Residue swaps in a minibinder against a UspA-family universal stress protein

The target is a nucleotide-binding universal stress protein of the UspA family from Chitinophaga.

Target sequence: MEKILFVTDAIKLNTKMLDFAAFLCNLSKSKLTGIFLENQENELRSADMITQSAAMCGTSITDDISMVKEHCCKDNIEQFQEACERRGIGCTVHRDRGNPLQEIIRESRYADLLLLDGETSFLPEQEAIPTSFVKSVLADAECPVIILPVAFEGIEQLVFTLDGHPSSIFAIKQFTYLLPQLNEQRTVVVSINEEETIPDPEDRYKLKEWLHMHYKNIEFVSSPGNVKIGLLELVLQRSKAFIVMGAYGRNKLSNFLHPSHADPVLRTTSQPVFIAHQ

Starting binder: DDRFFFRDRDLSPEERRRRFGYARDLFDRIRRDSDRGDASDEDDEILAALRRFLRRLLRQARDDRNSDPRFARQIRRLLDAIDRVEAFRRRLR

Computed backbone of the complex, before any changes:
């Protein structure tokens, strides 16, 4: 893995989220590209919302929203570059002025991994996490996506989730290929309702064989019952976990979690969630 | 017990409060649905999962000498509220 995108609303930078980005960049020796989404032509938020949302970029004399956004964007880019420097990571910056969703999908085509805050939104309404923008990115991005933890406390375990859809195995494979440096981490593979998710014993054997070739400290757990409930309990009770899921694909099978239950998983602010689908 | 693999190490004080807030918000939705006479099987399973989590959270809060005693009382109150709502929901069935 060489190129990681850090995606942000140009007027809403949260530099605490760079703690996790720096962890990844240092682990994989990757470069961070900051994607600053400016949304100049489709802005639906009010002047008051933009002013309240922006880190204050000096006193604006004009009250011109475009100038407020420009100054805030430049200030946030400087803060991003300084925060990367303090964390010892190399960075570049792309300013994307068009439609945020179209811009980020295009950027993801030419990157290995995308980091995104689950609260990212360009709508005037307040939205629950993950927002409709984030769900669209998760569905349409052309590389794996990590939902950024707000309060990153380190990684002490990997949690791989299996729900019976091929996207869960695809996500584990993408994670394994992108982050081989984590192969010695404690790894727990959680099969929720194993008889429904991987019913064929030969498939279970082949999966375990492949995972044992890649991970030195791996164990397999079967949790009975409902997939949605098992994932809720997993997220509520584990700490310092890097969670891997196949979710948010365009068909019913890739969306094994009900949106309300998957959405709460993404709201755990101390645990990063790696998401991929076919 | 398969559930031991979901329990690894104690949560930090900040994480305990954050996850308690999430659990409370989810319970409040189920309580409102119950007040309207809605009694889904999925929500019964969610309440059971919240109870298991909150019991563990209470133990952690009690074992941490630096934890605010008011937080342990908040957890216990939510556990009691879950018990009452579960009893009410059984009558809806």
């Amino acid at each position: 893995m060489e190129k990681i995108l850090f995606v942000t609303d140009a007027i809403k930078l949260n530099t605490k989220m760079l703690d996790f980005a720096a962890f990844l960049c240092n682990l994989s020796k990757s470069k961070l590209t900051g994607i600053f989404l400016e949304n100049q032509e489709n802005e639906l938020r009010s002047a008051d919302m933009i002013t309240q949302s922006a880190a204050m970029c000096g006193t604006s004399i004009t009250d011109d929203i475009s100038m407020v956004k420009e100054h805030c964007c430049k200030d946030n880019i400087e803060q991003f570059q300084e925060a990367c420097e303090r964390r010892g990571i190399g960075c570049t910056v792309h300013r994307d002025r068009g439609n945020p969703l179209q811009e980020i999908i295009r950027e993801s085509r030419y990157a290995d991994l995308l980091l995104l805050d689950g609260e990212t939104s360009f709508l005037p309404e307040q939205e629950a996490i993950p927002t409709s923008f984030v769900k669209s990115v998760l569905a349409d991005a052309e590389c794996p996506v990590i939902i950024l933890p707000v309060a990153f406390e380190g990684i002490e375990q990997l949690v791989f989730t299996l729900d019976g859809h091929p996207s869960s195995i695809f996500a584990i494979k993408q994670f394994t290929y992108l982050l081989p440096q984590l192969n010695e981490q404690r790894t727990v593979v959680v099969s929720i309702n194993e008889e429904e998710t991987i019913p064929d014993p030969e498939d279970r054997y082949k999966l375990k064989e492949w995972l044992h070739m890649h991970y030195k400290n791996i164990e397999f757990v079967s949790s009975p019952g409902n997939v949605k409930i098992g994932l809720l309990e997993l997220v509520l009770q584990r700490s310092k976990a890097f969670i891997v899921m196949g979710a948010y694909g365009r068909n019913k099978l890739s969306n094994f979690l009900h949106p309300s239950h998957a959405d709460p998983v993404l709201r755990t602010t101390s645990q990063p969630v790696f998401i991929a689908h076919q | 017990d398969d559930r031991f693999f979901f329990r690894d190490r104690d949560l930090s004080p900040e994480e305990r409060r954050r996850r308690f807030g999430y659990a409370r918000d989810l319970f409040d939705r189920i309580r409102r649905d119950s007040d309207r006479g809605d009694a889904s099987d999925e929500d019964d399973e969610i309440l059971a999962a919240l109870r298991r989590f909150l019991r563990r959270l209470l133990r952690q809060a009690r074992d941490d000498r630096n934890s605010d005693p008011r937080f342990a009382r908040q957890i216990r109150r939510l556990l009691d509220a879950i018990d009452r709502v579960e009893a009410f929901r059984r009558r809806l069935r």

Every structure discussed here is a model, and every effect on binding is a prediction scored from such modelled interfaces, not a measurement.

The first candidate changes phenylalanine 6 to leucine and alanine 39 to valine. In the starting binder, Phe6 lies in the N-terminal loop and grazes the target's Leu234, Gln237 and Arg238, while Ala39, in the loop between helices 1 and 2, has no steady contact. What is predicted to happen to binding with this pair is that it goes up, and the candidate becomes the parent. Leu6 now grazes only Gln237, Val39 still touches nothing, and the binder's Arg3 loses its salt bridge with Glu233. These contacts do not explain the gain.

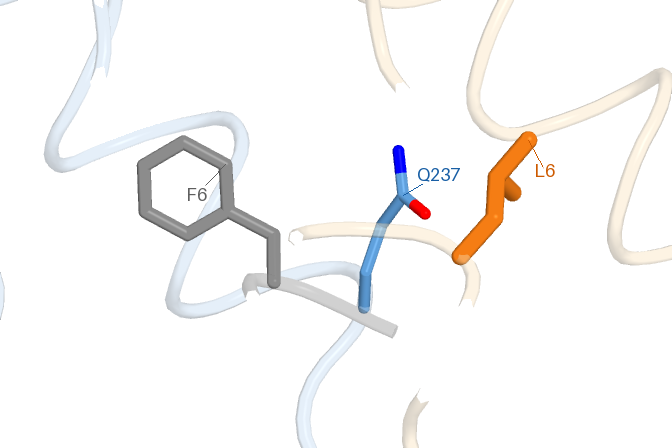
Phenylalanine 6 to leucine near the target's Gln237, with the old side chain in gray, the new one in orange and the target in blue. Here and below, any dashes link polar atoms that lie close in one sampled model; the discussion ignores those that don't recur across predictions.

The next candidate changes aspartate 8 to glutamine and glutamate 42 to tryptophan. Asp8, in the N-terminal loop, hydrogen-bonds to the target's Gln157 and the backbone of Ser239 and forms salt bridges with Arg186 and Arg238. Glu42, at the start of helix 2, has a salt bridge with Lys228 and also contacts His261. Relative to the parent, predicted binding deteriorates sharply, and the parent stays. The model finds no reliable placement for the variant, so its new contacts cannot be read. A likely factor is that both swaps remove a negative charge facing basic target residues.

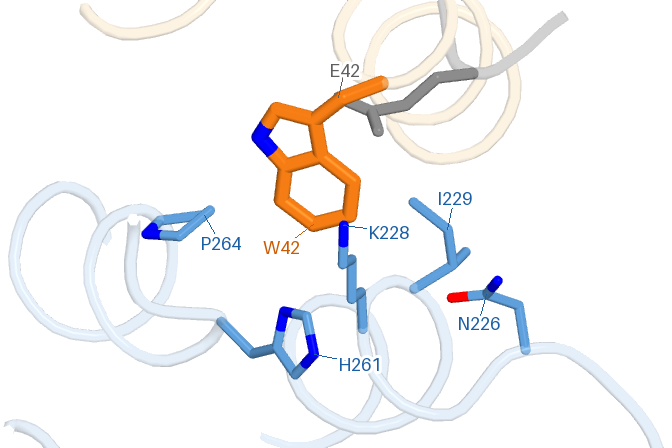
Glutamate 42 to tryptophan, with the target's Asn226, Lys228, Ile229, His261 and Pro264.

Phenylalanine 4 to methionine is then paired with arginine 19 to glycine. Phe4, in the loop, lies against the target's Val221 and Ser223, and its backbone hydrogen-bonds to Arg238. Arg19, in helix 1, uses its side chain to hydrogen-bond to the backbone of Val235, Leu236 and Arg238. Together the swaps make predicted binding far weaker, and the parent is kept. The binder shifts on the target, Met4 has no steady contact, and Gly19 only brushes Leu236. Glycine has no side chain to replace arginine's hydrogen bonds, which probably contributes, though the share of each swap is unknown.

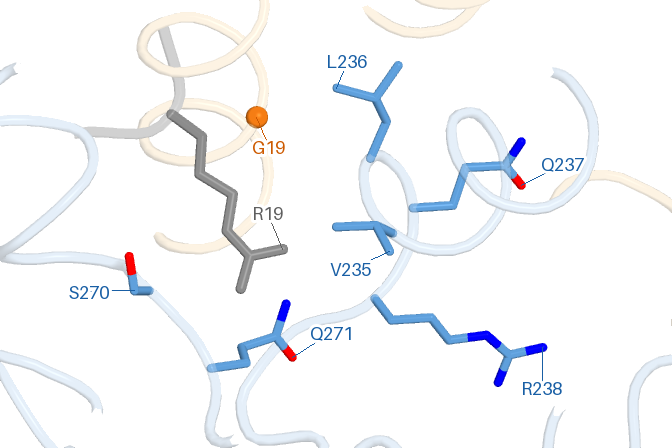
Arginine 19 to glycine beside the target's Val235, Leu236, Gln237, Arg238, Ser270 and Gln271.

Another candidate combines glutamate 42 to glutamine with isoleucine 46 to tyrosine, both in helix 2. Glu42 pairs with the target's Lys228 and contacts His261; Ile46 nestles against Ile229 and Leu232. What is predicted to happen to binding here is that it goes down, by a wide margin, so the parent is unchanged. No trustworthy pose emerges. Glutamine is close to glutamate in size but carries no charge for Lys228, which may be part of the cost.

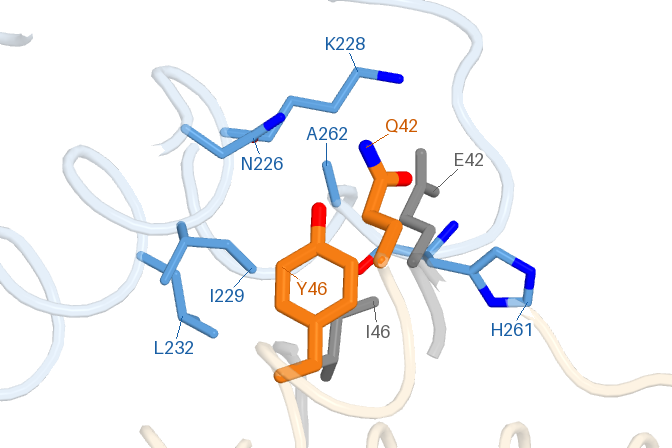
Isoleucine 46 to tyrosine and glutamate 42 to glutamine, with the target's Asn226, Lys228, Ile229, Leu232, His261 and Ala262.

Further along helix 2, alanine 49 becomes histidine and phenylalanine 53 becomes arginine. Ala49 rests on the target's Glu233, and Phe53 on Leu236 and Gln237. Relative to the parent, predicted binding deteriorates greatly, and the swaps are not carried forward. The variant's position is again too uncertain to read. One plausible reason is that arginine puts a charge where an aromatic ring had covered a leucine.

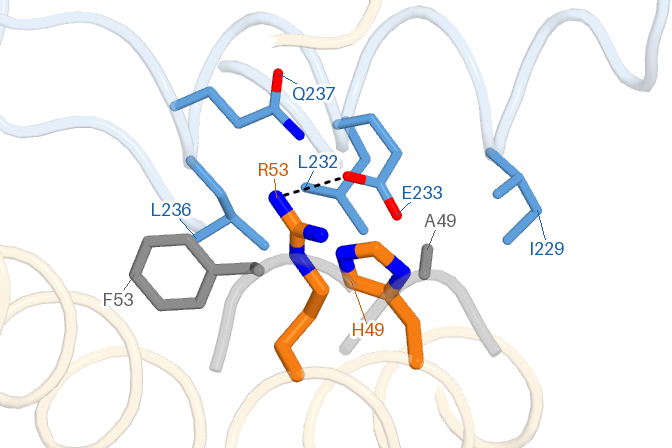
Alanine 49 to histidine and phenylalanine 53 to arginine near the target's Ile229, Leu232, Glu233, Leu236 and Gln237.

The following candidate carries arginine 9 to lysine and tyrosine 22 to asparagine. Arg9, in the loop, forms a salt bridge with the target's Glu156, while Tyr22, in helix 1, stacks against Arg267 and Thr268. The pair makes predicted binding far weaker, and the parent remains. Lys9 merely grazes Arg186, Asn22 grazes Thr268 and Ser270, and contacts made by the binder's Ser12, Glu15 and Glu42 disappear. Asparagine lacks the ring that covered Arg267, a probable but unisolated cause.

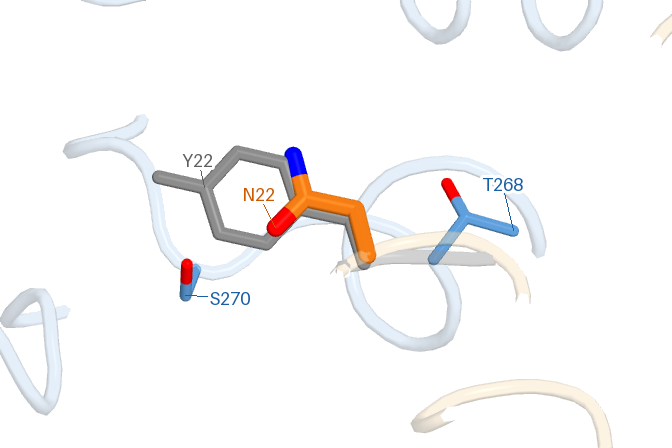
Tyrosine 22 to asparagine, with the target's Thr268 and Ser270.

Position 9 changes again, this time from arginine to serine, alongside isoleucine 30 to valine. Arg9 still pairs with Glu156 in the parent; Ile30, in helix 1, has no steady contact. What is predicted to happen to binding is that it goes up, and this candidate becomes the new parent. Ser9 hydrogen-bonds to the target's Ser239, Val30 remains without contact, and the binder's Leu26 gains packing on Leu232, although Glu42 loses its salt bridge with Lys228. A small polar residue seems to suit the spot beside Ser239.

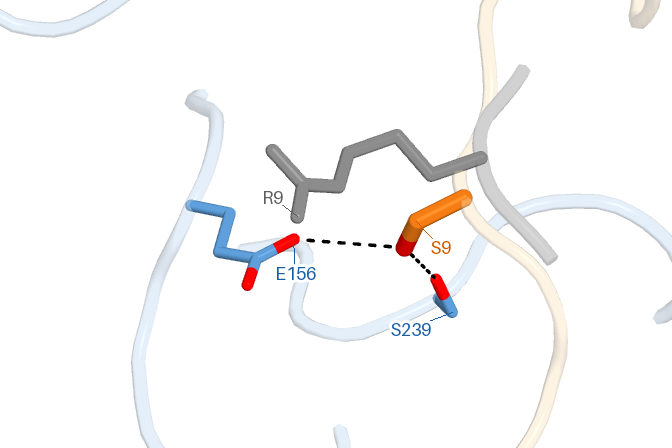
Arginine 9 to serine beside the target's Glu156 and Ser239.

Leucine 11 to threonine now joins isoleucine 46 to tyrosine. Leu11, at the end of the N-terminal loop, covers the target's Ser239, and Ile46 packs against Ile229. Relative to the parent, predicted binding deteriorates severely, and the parent stands. The model gives no dependable pose. Tyrosine may be too bulky and polar for the place isoleucine fills, but threonine 11 could share the blame.

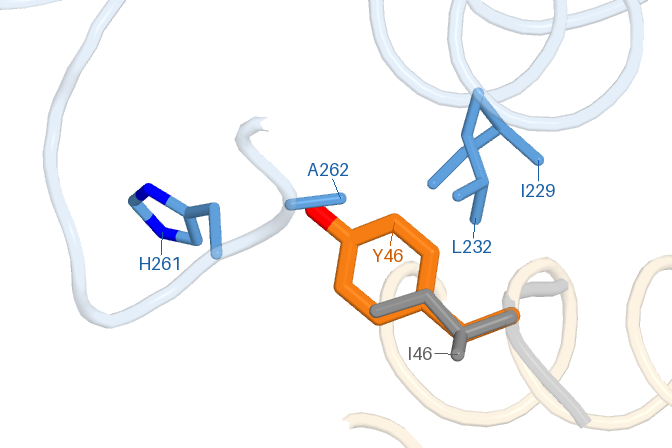
Isoleucine 46 to tyrosine, with the target's Ile229, Leu232, His261 and Ala262.

Aspartate 8 to threonine is tried with alanine 49 to asparagine. In this parent Asp8 lies only lightly against the target's Gln157, Arg186 and Arg238, and Ala49 sits on Glu233. The two swaps make predicted binding much weaker, so neither is kept. No confident placement is available for comparison. Threonine, being neutral, cannot offer the two arginines a salt bridge, which is a reasonable partial explanation.

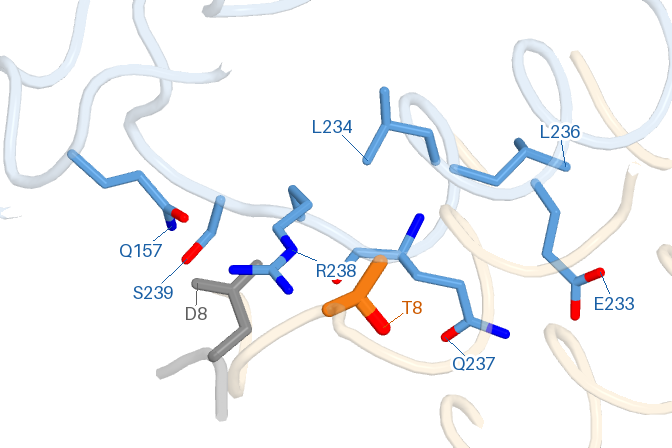
Aspartate 8 to threonine, with the target's Gln157, Glu233, Leu234, Leu236, Gln237, Arg238 and Ser239.

In the N-terminal loop, phenylalanine 4 becomes asparagine and phenylalanine 5 becomes isoleucine. Phe4 packs on the target's Val221 and hydrogen-bonds to Arg238 through its backbone; Phe5 packs on Glu233 and Leu234. What is predicted to happen to binding is that it stays about where it was, and the parent is retained. Asn4 makes no steady contact and Ile5 only skims Arg238, while the binder's Asp33 gains a hydrogen bond to His261. The lost aromatic contacts may have contributed little.

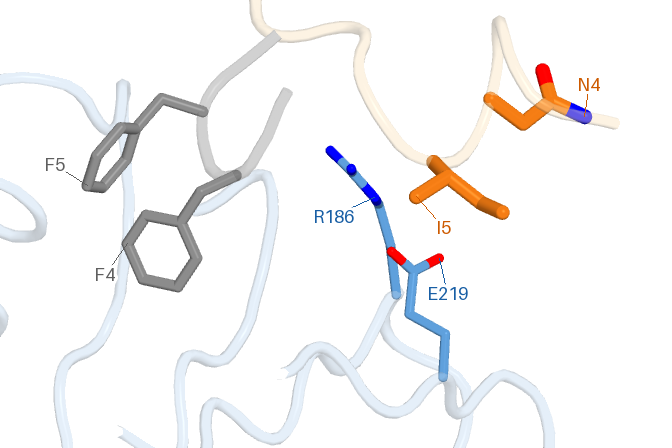
Phenylalanine 5 to isoleucine and phenylalanine 4 to asparagine near the target's Arg186 and Glu219.

Four swaps come together next: leucine 11 to phenylalanine, aspartate 25 to glutamate, leucine 26 to isoleucine and alanine 49 to valine. Leu11 touches the target's Ser239, Asp25 pairs with Arg267, Leu26 packs on Leu232, and Ala49 on Glu233. Relative to the parent, predicted binding improves, and this candidate takes over as parent. Phe11 covers Gln237 as well as Ser239, Glu25 keeps its salt bridge, Ile26 touches Leu232 more lightly, and Val49 reaches Leu232 as well as Glu233. The larger hydrophobic side chains at 11 and 49 plausibly help, but no single swap can be credited.

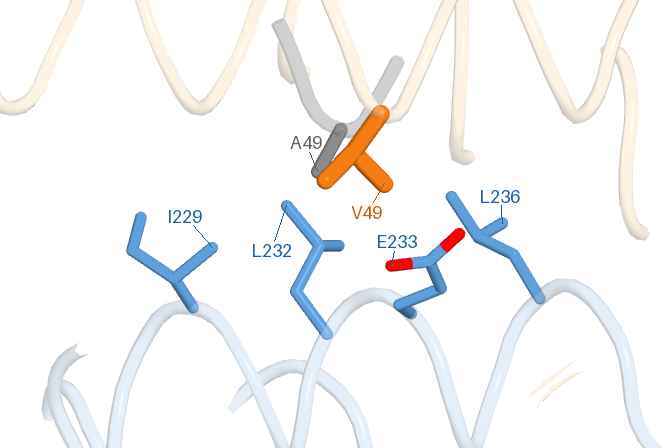
Alanine 49 to valine, with the target's Ile229, Leu232, Glu233 and Leu236.

Another fourfold candidate changes arginine 3 to lysine, arginine 7 to lysine, phenylalanine 11 to asparagine and glutamate 15 to aspartate. Arg3 has no steady contact, Arg7 brushes the target's Arg186, Phe11 covers Gln237 and Ser239, and Glu15, in helix 1, hydrogen-bonds to Ser270 despite lying near Glu153. The set makes predicted binding far weaker, and the parent holds. The binder shifts: Lys3 grazes Ser222, Lys7 and Asn11 have no steady contact, Asp15 bonds to Ser239, and Asp8 loses much of its network. Asparagine's small, polar side chain is a poor substitute for a packed ring, which may matter here.

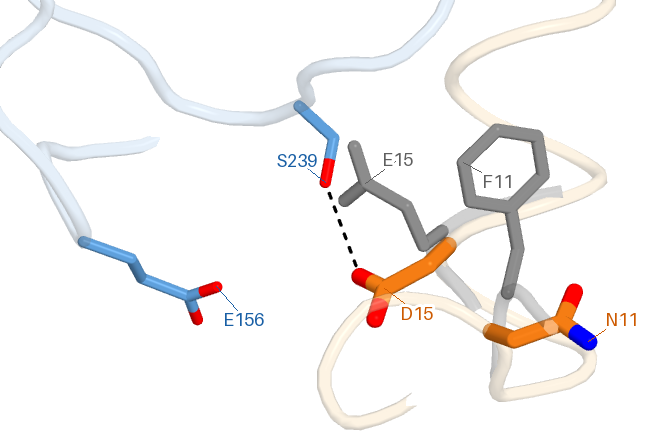
Glutamate 15 to aspartate and phenylalanine 11 to asparagine, with the target's Glu156 and Ser239.

Arginine 18 to glutamine is combined with phenylalanine 53 to tyrosine. Arg18, in helix 1, has a salt bridge with the target's Glu153; Phe53 packs on Leu236 and Gln237. What is predicted to happen to binding is that it goes down steeply, leaving the parent in place. Gln18 only grazes Ser239, and Tyr53 gains a hydrogen bond to the backbone of Leu236 while still packing there. The pose moves, and Asp8 loses Gln157, Arg186 and Arg238. Glutamine cannot replace the lost charge pairing, a likely contributor.

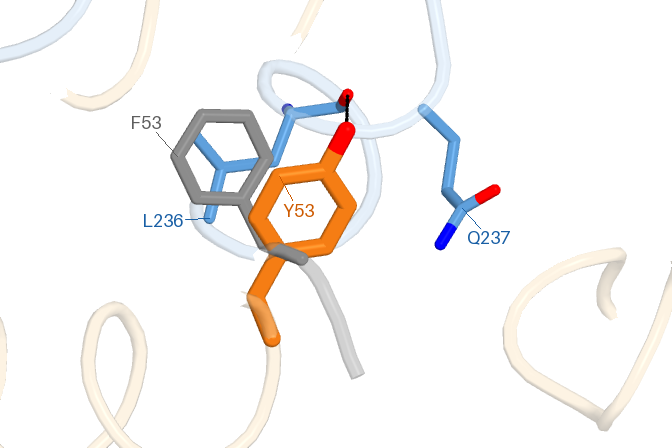
Phenylalanine 53 to tyrosine beside the target's Leu236 and Gln237.

Arginine 3 to lysine returns with phenylalanine 5 to methionine, phenylalanine 11 to leucine and serine 12 to leucine. Arg3 is without steady contact, Phe5 packs on the target's Gln237, Phe11 on Gln237 and Ser239, and Ser12 hydrogen-bonds to Glu153. Relative to the parent, predicted binding deteriorates, though less drastically than in the steepest falls, and the parent stays. Lys3 remains idle, Met5 keeps Gln237, Leu11 keeps only Ser239, and Leu12 packs on Glu153. Leucine 12 has no polar side chain to bond with that glutamate, which may be one cost among several.

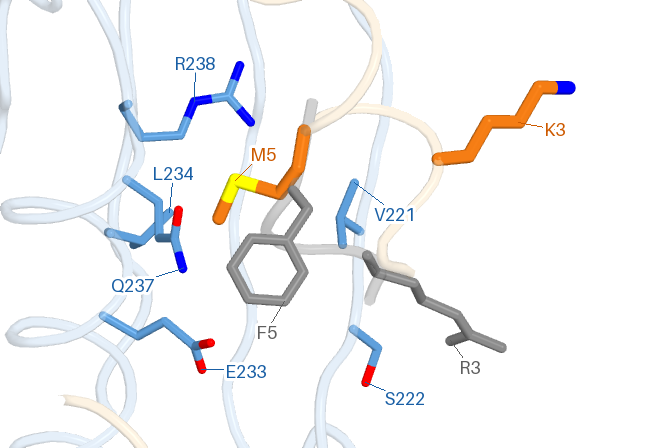
Phenylalanine 5 to methionine and arginine 3 to lysine, with the target's Val221, Ser222, Glu233, Leu234, Gln237 and Arg238.

Serine 9 to glutamate is paired with tyrosine 22 to phenylalanine. Ser9 hydrogen-bonds to the target's Glu156 and Ser239, and Tyr22 packs on Arg267. The pair makes predicted binding weaker, and the parent is again retained. Glu9 forms salt bridges with Arg186 and Arg238, but Asp8 loses its own to the same residues; Phe22 packs on Leu236 and Arg267. The new acid seems to replace Asp8's role rather than add to it.

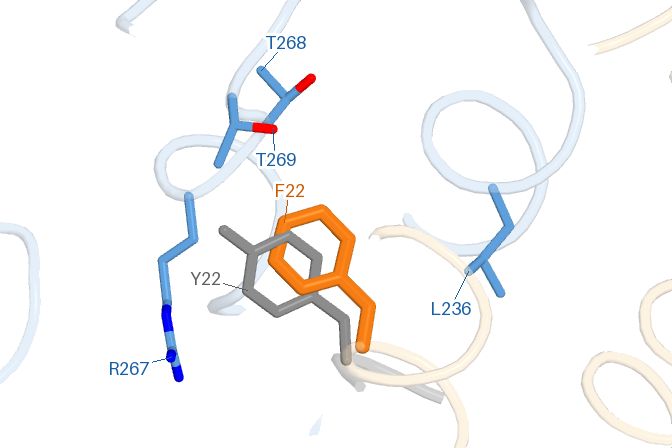
Tyrosine 22 to phenylalanine, with the target's Leu236, Arg267, Thr268 and Thr269.

The best design overall is therefore the fourfold candidate with Phe11, Glu25, Ile26 and Val49, which also carries Leu6, Ser9, Val30 and Val39 from earlier. It is predicted to bind far better than the starting binder.

Final binder: DDRFFLRDSDFSPEERRRRFGYAREIFDRVRRDSDRGDVSDEDDEILAVLRRFLRRLLRQARDDRNSDPRFARQIRRLLDAIDRVEAFRRRLR

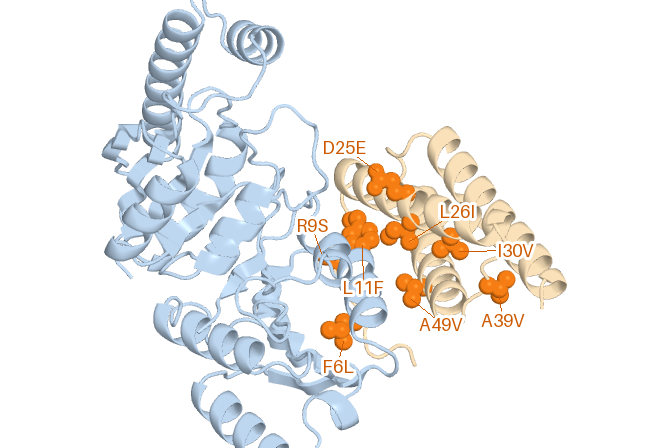
The whole final complex, with the target in pale blue, the binder in pale orange and the side chains that differ from the start as orange spheres.

Taken together, the predictions favor a binder that matches charge at the rim and packs hydrophobic side chains along the target's 228–237 helix. Position 8 appears to need an acid for Arg186 and Arg238, since both neutral replacements fall in poor candidates. An acid at 42 suits Lys228, though that salt bridge comes and goes even among improved designs. Arginines at 18 and 19 serve Glu153 and the backbone around Leu236. In helix 2, the predictions favor isoleucine at 46, a modest hydrophobic residue at 49 and phenylalanine at 53; tyrosine at 46, polar residues at 49 and arginine at 53 are best avoided. Tyrosine is the safest choice at 22, and a small polar residue at 9. Position 11 favors a hydrophobic side chain, with phenylalanine in the best design, while 4 and 5 tolerate some change. Most of these swaps were tested in company, so each preference is a lead to test singly, not a settled rule.